# A nanobody against an actinomycete cyclophilin-like domain

The surface covered by this nanobody combined strands bearing aromatic and polar side chains, a short helical turn, and a loop displaying tyrosine, phenylalanine and proline. It belonged to a cyclophilin-like domain-containing protein from Actinomycetes.

Target sequence: MRIQISIGGERLTATLSEGAAVRDLVAQLPVTVYMVDHGQFEKTGRLPSPLSREGQPDGADPDVGDVGYYAPGNDLVLYYGDQSYFPGIVILGRLDGDAAQRLARLDGPVRARVEARDD

Starting nanobody: QVQLVESGGGSVQAGGSLRLSCAASGKISDIKWYGWFRQAPGKEREGVAALHNSGEFPYYADSVKGRFTVSLDNAKNTVYLQMNSLKPEDTALYYCAAIVSPYGGGFRPSKVDYWGQGTQVTVSA

Structure prediction before any mutation:
Amino acid sequence: MRIQISIGGERLTATLSEGAAVRDLVAQLPVTVYMVDHGQFEKTGRLPSPLSREGQPDGADPDVGDVGYYAPGNDLVLYYGDQSYFPGIVILGRLDGDAAQRLARLDGPVRARVEARDD
Amino acid sequence: QVQLVESGGGSVQAGGSLRLSCAASGKISDIKWYGWFRQAPGKEREGVAALHNSGEFPYYADSVKGRFTVSLDNAKNTVYLQMNSLKPEDTALYYCAAIVSPYGGGFRPSKVDYWGQGTQVTVSA
């Protein structure tokens, strides 16, 4: 499953995994998410509706380029800096190509339009 | 400013149980996560358990899963660590921790905004 993220004049794509969390995300697309930067690690913004954590571990260790979900805040997270394990994180997939580098160069806060793609 | 005061440490034989308490005071509304860390002599401080301020999303280190339980009493602003089936390798100074800003970075000592003074747990063979 692929999504497009239109953010700050950039058009990024991501490849999502399978599972209940991803299905719940796709079911609420398209969405516009108001995203803010946290340190040099991530852009984060609240989703309209929560995602299922069925089949997911208690947390995750995100890598640069991961697309994540922070369950306690109901946040979509786009990771562009490396960090270590934190509880409540679900990994949904990966940003394609050089998207993480392009994302890192955008100054938040910024609106992101997220929509499903078939290609 | 947040203050954290641990209690409940002590000495027990292997297989025994202890319950640690951590009373939080001050600007409680800022706290997003409570955590328990421990430090054995000669080792780095390591995460043991965590709980979101909602009382949900418990996390446990692999070494304590199934034996330790973290919980929160919101009325008393007190987080607990119930430690069952204790082993000698659980011997350490246990610290209560509060995280105000959970975004960016990992669950590690550098992420903690407030620490308690620590309470000693000693488990004899």

Numbering runs sequentially along each chain rather than by an antibody scheme. All structures were computed, and every verdict on binding is a prediction from a modeled interface, not a measurement. Each trial mutated the best design so far, called the template, and was compared with it.

## Trial 1: E56D/R108T

Binder E56, in CDR2, had no lasting target contact, while R108, in CDR3, grazed target S84. Predicted affinity rose, and the variant became the template. T108 still grazed S84, and D56 lightly met target R53. Charge attraction there may have helped, but neither mutation was tested alone.

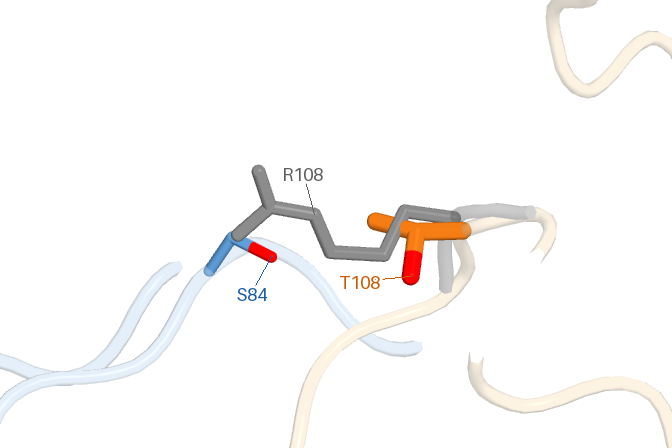
R108T beside target S84, with the old side chain gray, the new one orange and target residues blue. Only one of the repeated predictions is pictured each time, with dashes for its possible hydrogen bonds; the text follows the consensus of the predictions, so the two can differ.

## Trial 2: Y59E/G106Q

In CDR2, Y59 rested against target Y85 and P87; in CDR3, G106 skimmed target S84, Y85 and F86. The pair was predicted to be strongly deleterious. No reliable binding mode emerged, perhaps because glutamate sacrificed ring packing or glutamine crowded the target loop.

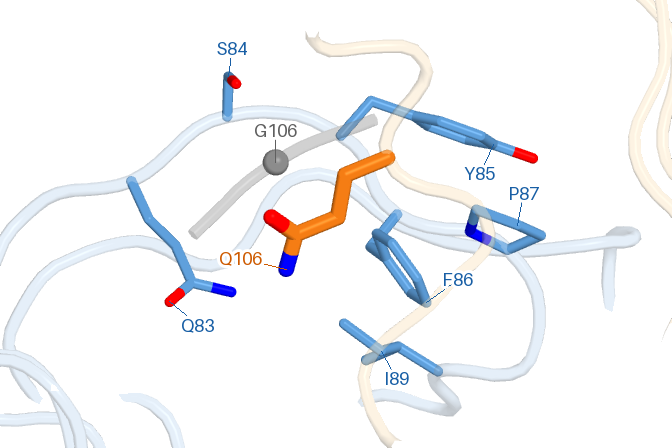
G106Q overlaid on the template's pose, near target S84, Y85 and F86.

## Trial 3: G104D/G105W

Within CDR3, G104 brushed target H38, F41, E42 and Q83, and the G105 backbone hydrogen-bonded to Q83. Predicted affinity fell sharply. The variant could not be placed with confidence. Glycine permits tight turns and close approach, which larger residues may have prevented.

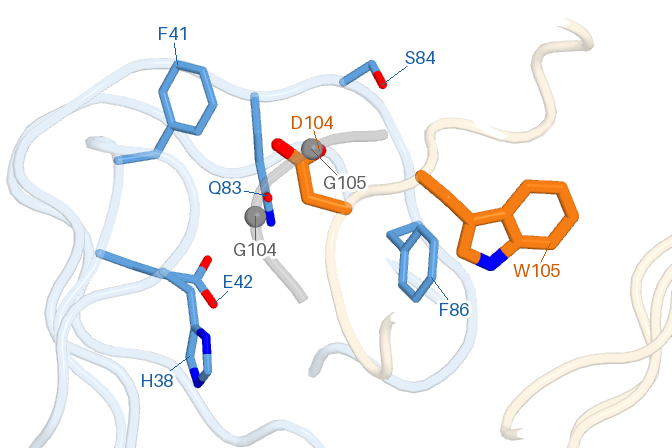
G104D/G105W near target H38, F41, E42 and Q83.

## Trial 4: H52Q/I99R

H52 of CDR2 lay against target P72, and I99 of CDR3 just reached target F86. The variant came out far behind in the prediction. Its position was uncertain, but flexible polar side chains plausibly made poor partners for these nonpolar rings.

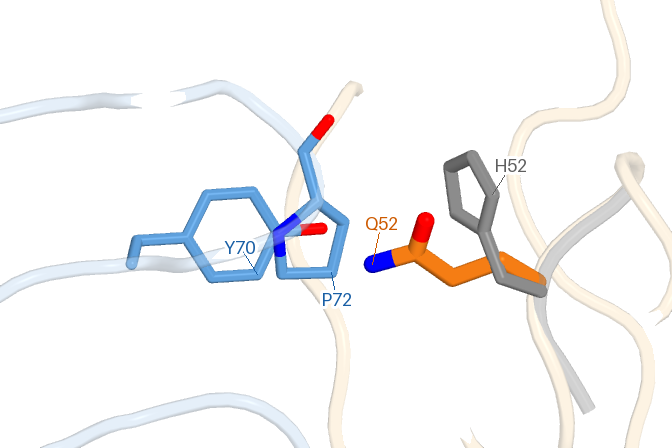
H52Q overlaid on the template's pose, with target Y70 and P72.

## Trial 5: Y103L/G105T

Y103 of CDR3 nestled against target H38, T44 and Y70 and hydrogen-bonded to D75, while binder G105 made its backbone bond to target Q83. The mutations were predicted to destabilize the complex greatly. L103 retained only H38 and Y70, whereas T105 both contacted and hydrogen-bonded to Q83. Losing tyrosine's reach and hydroxyl probably mattered, although threonine may also have strained the loop.

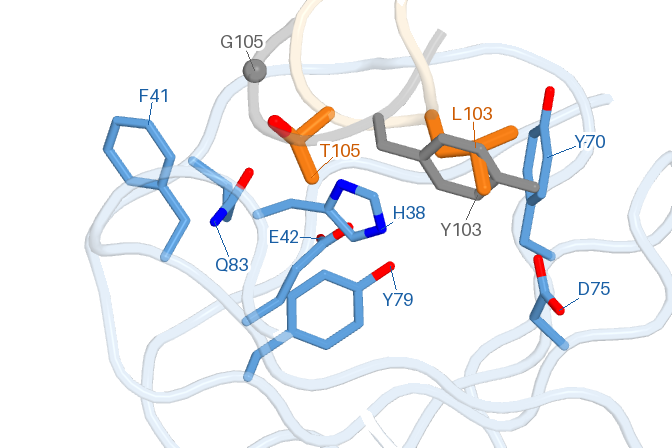
Y103L/G105T among target H38, Y70, D75 and Q83.

## Trial 6: D56E/Y103W

Binder D56 lay at the fringe of target R53, and binder Y103 engaged target H38, T44, Y70 and D75. A large fall in predicted affinity followed. E56 had no steady partner; W103 met H38, E42 and Y70 but lost T44 and the D75 bond. Binder P102 and K111 also lost their packing against target Y70 and F86, respectively, suggesting that the larger ring displaced CDR3.

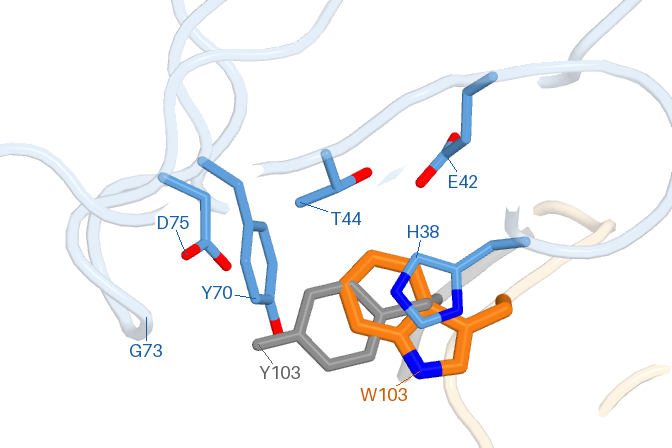
Y103W with target H38, E42, T44, Y70 and D75.

## Trial 7: F107Y/T108L

F107 of CDR3 formed a backbone-to-backbone hydrogen bond with target Y85 and leaned on F86 and P87; binder T108 grazed target S84. This combination was predicted to be highly deleterious. No dependable complex was obtained. An added hydroxyl may have been unwelcome beside nonpolar rings, though leucine's share was unknown.

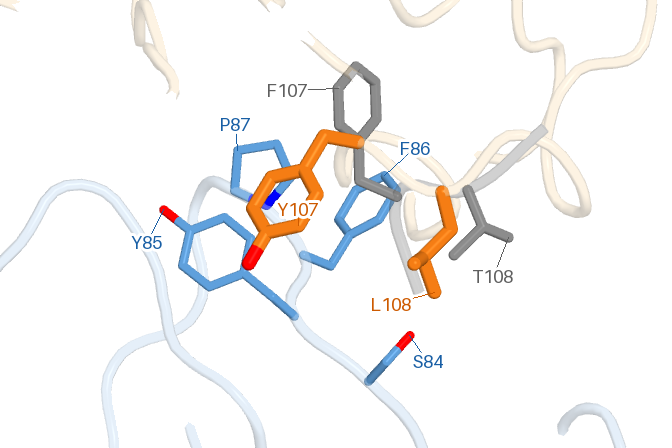
F107Y/T108L overlaid on the template's pose, along target S84 to P87.

## Trial 8: P102N/G105A

In CDR3, P102 sat against target Y70 and F86, and G105 bonded to target Q83. In the prediction, the variant finished far behind the template. Its contacts remained uncertain. Proline and glycine both shape loops, so either replacement could have distorted CDR3.

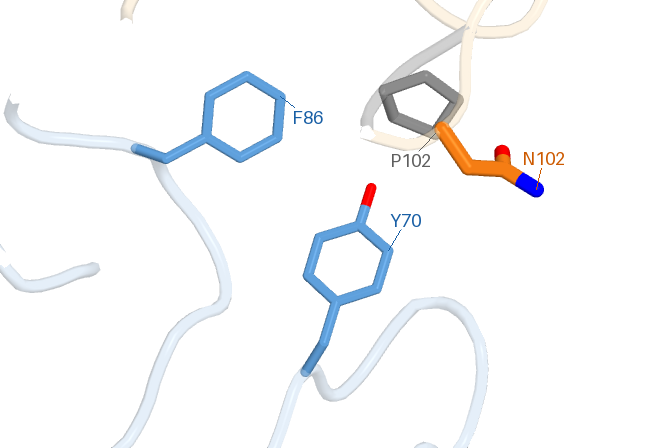
P102N beside target Y70 and F86.

## Trial 9: Y103W/T108V

Binder Y103 joined ring packing on target H38, T44 and Y70 to its D75 bond, while binder T108 scarcely reached target S84. Predicted affinity fell, though less than in trial 6. W103 kept that packing without the bond, and V108 had no persistent contact. Binder I99 settled onto target F86, but binder P102 and K111 lost the same contacts as in trial 6. Both tryptophan variants thus hinted that extra aromatic surface could not replace tyrosine's fit.

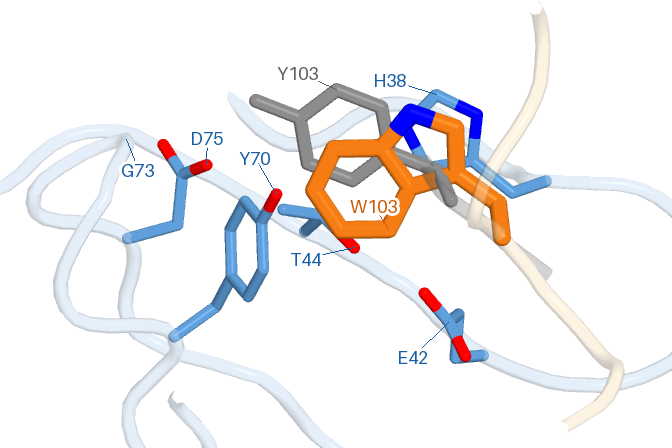
Y103W near target H38, T44, Y70 and D75.

## Trial 10: G106H/F107Y

Binder G106 skimmed target S84 to F86, and binder F107 lay along target Y85 to P87. Together the mutations were predicted to destabilize the complex severely. As with the earlier F107Y variant, no convincing placement was found. The hydroxyl, histidine's bulk or both may have disturbed the backbone pairing.

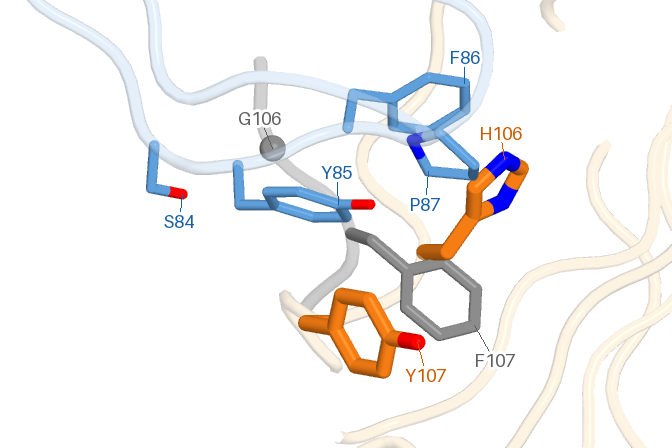
G106H/F107Y overlaid on the template's pose, beside target S84 to P87.

## Trial 11: W33F/F57W

W33 of CDR1 hydrogen-bonded to target Y70 and contacted P72, F86 and P87. F57 of CDR2 covered target R53, A71 and P72. The variant came out ahead in the prediction and became the template.

F33 kept F86 and P87 but gave up P72 and the hydrogen bond, while W57 retained its predecessor's partners and added target G88. Elsewhere, binder I99 gained packing against target F86, binder F107 lost it against target P87, and binder D56 approached the like-charged target D58. Better distribution of aromatic bulk may have outweighed these costs, but neither mutation could be credited separately.

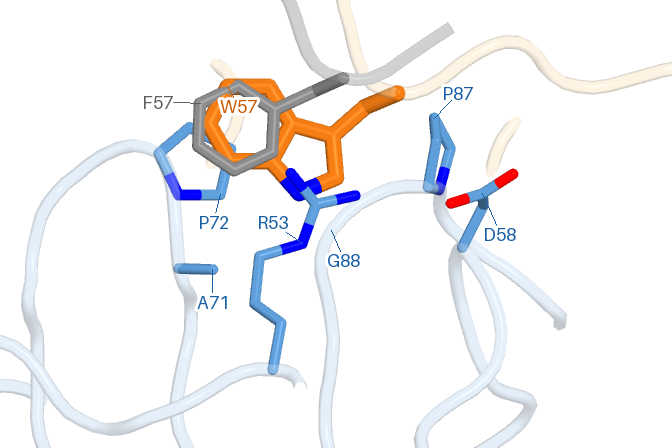
F57W among target R53, A71, P72 and G88.

## Trial 12: W57Y/G106F

Binder W57 spanned target R53, A71, P72 and G88, and binder G106 brushed target Q83 to F86. Predicted affinity dropped steeply. The binding mode was unresolved. Tyrosine may have covered too little surface, or phenylalanine may have found no room at position 106.

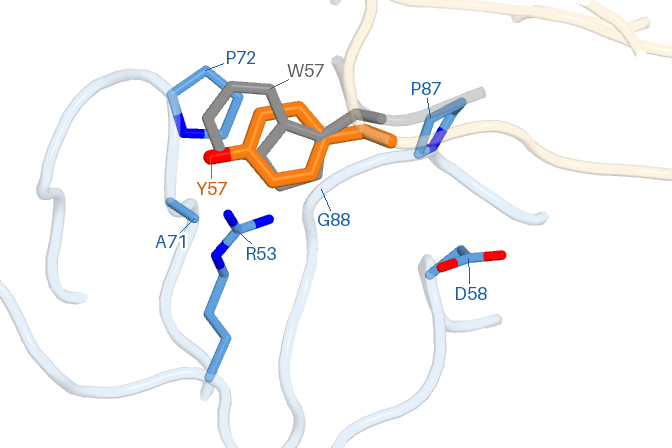
W57Y with target R53, A71, P72 and G88.

## Trial 13: F33W/G106E

Binder F33 rested on target F86 and P87, and binder G106 ran close to the same loop. The pair was predicted to be markedly deleterious. No trustworthy arrangement emerged. Earlier templates had tolerated W33, casting suspicion on glutamate, although W33 might have fitted poorly alongside W57.

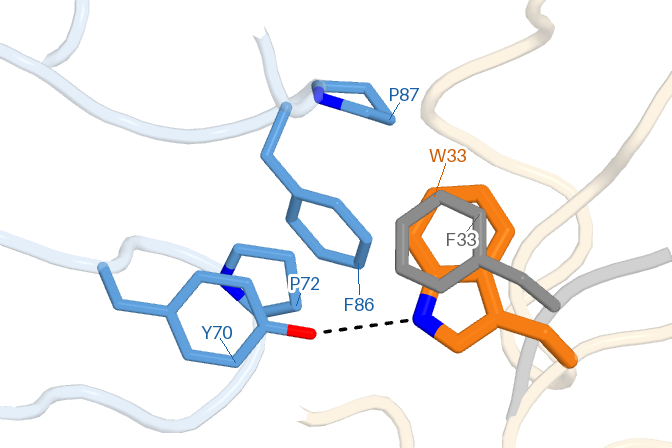
F33W near target Y70, P72, F86 and P87.

## Trial 14: W57I/P102A

Binder W57 lay across target R53, A71, P72 and G88, while binder P102 met target Y70 and F86. The prediction put this variant far behind. Its contacts could not be assigned reliably, but shrinking both side chains probably removed useful packing.

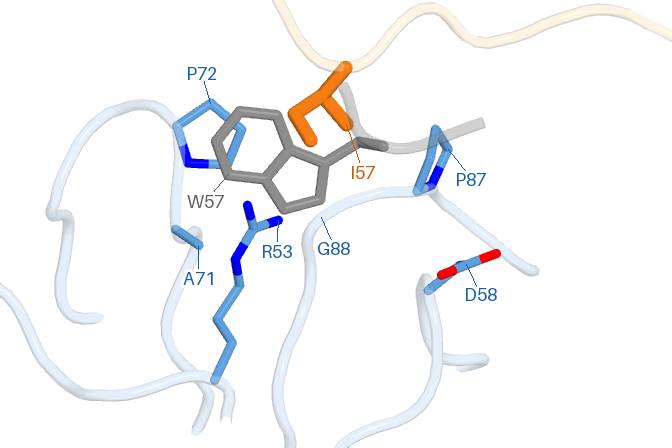
W57I beside target R53, A71, P72 and G88.

## Trial 15: Y103G/G104T

Binder Y103 pressed against target H38, T44, Y70 and its hydrogen-bond partner D75; binder G104 lightly touched target H38, F41, E42 and Q83. Predicted affinity fell by a wide margin. The modeled orientation was doubtful. Removing the ring likely left the strands uncovered, and threonine may have hindered the turn.

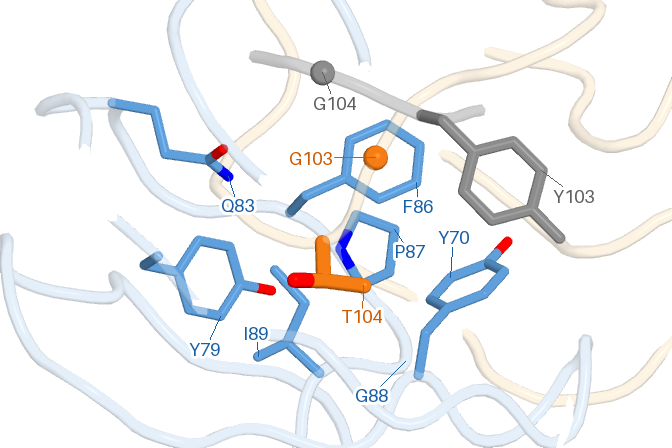
Y103G/G104T overlaid on the template's pose, with target Y70, Y79, Q83 and F86.

## What the target wants from a binder

The best design came from trial 11 and carried W33F/E56D/F57W/R108T. It came out far ahead of the start in the prediction, with a confidently modeled interface.

Final nanobody: QVQLVESGGGSVQAGGSLRLSCAASGKISDIKFYGWFRQAPGKEREGVAALHNSGDWPYYADSVKGRFTVSLDNAKNTVYLQMNSLKPEDTALYYCAAIVSPYGGGFTPSKVDYWGQGTQVTVSA

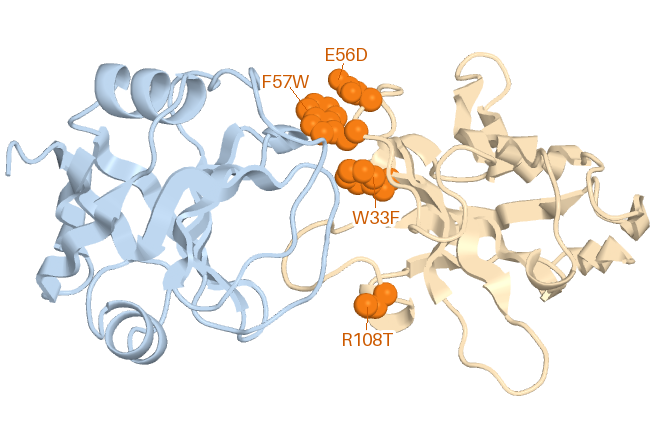
The final complex, with the target pale blue, the binder pale orange and the W33F/E56D/F57W/R108T side chains as orange spheres.

The predictions favored nonpolar packing around target F86, supplied by binder F33, I99, P102, F107 and the side chain of K111. In CDR2, they favored a broad W57, introduced together with F33, while H52 and Y59 covered target P72 and Y85/P87, respectively. Binder D56, introduced with T108, formed a salt bridge to target R53 in the final model despite the nearby target D58.

In CDR3, the preferred residue at 103 was tyrosine, which both packed against the strands and hydrogen-bonded to target D75. The backbones of binder G105 and F107 bonded to target Q83 and Y85. Every variant that replaced a glycine at 104 to 106 fell far behind in the prediction, as did those that replaced P102, shrank W57, added a hydroxyl to F107, or carried Y59E or H52Q/I99R. Because mutations came in pairs, these cautions remain inferences, but the predictions favored preserving the slender CDR3 loop and adjusting aromatic size in CDR1 and CDR2.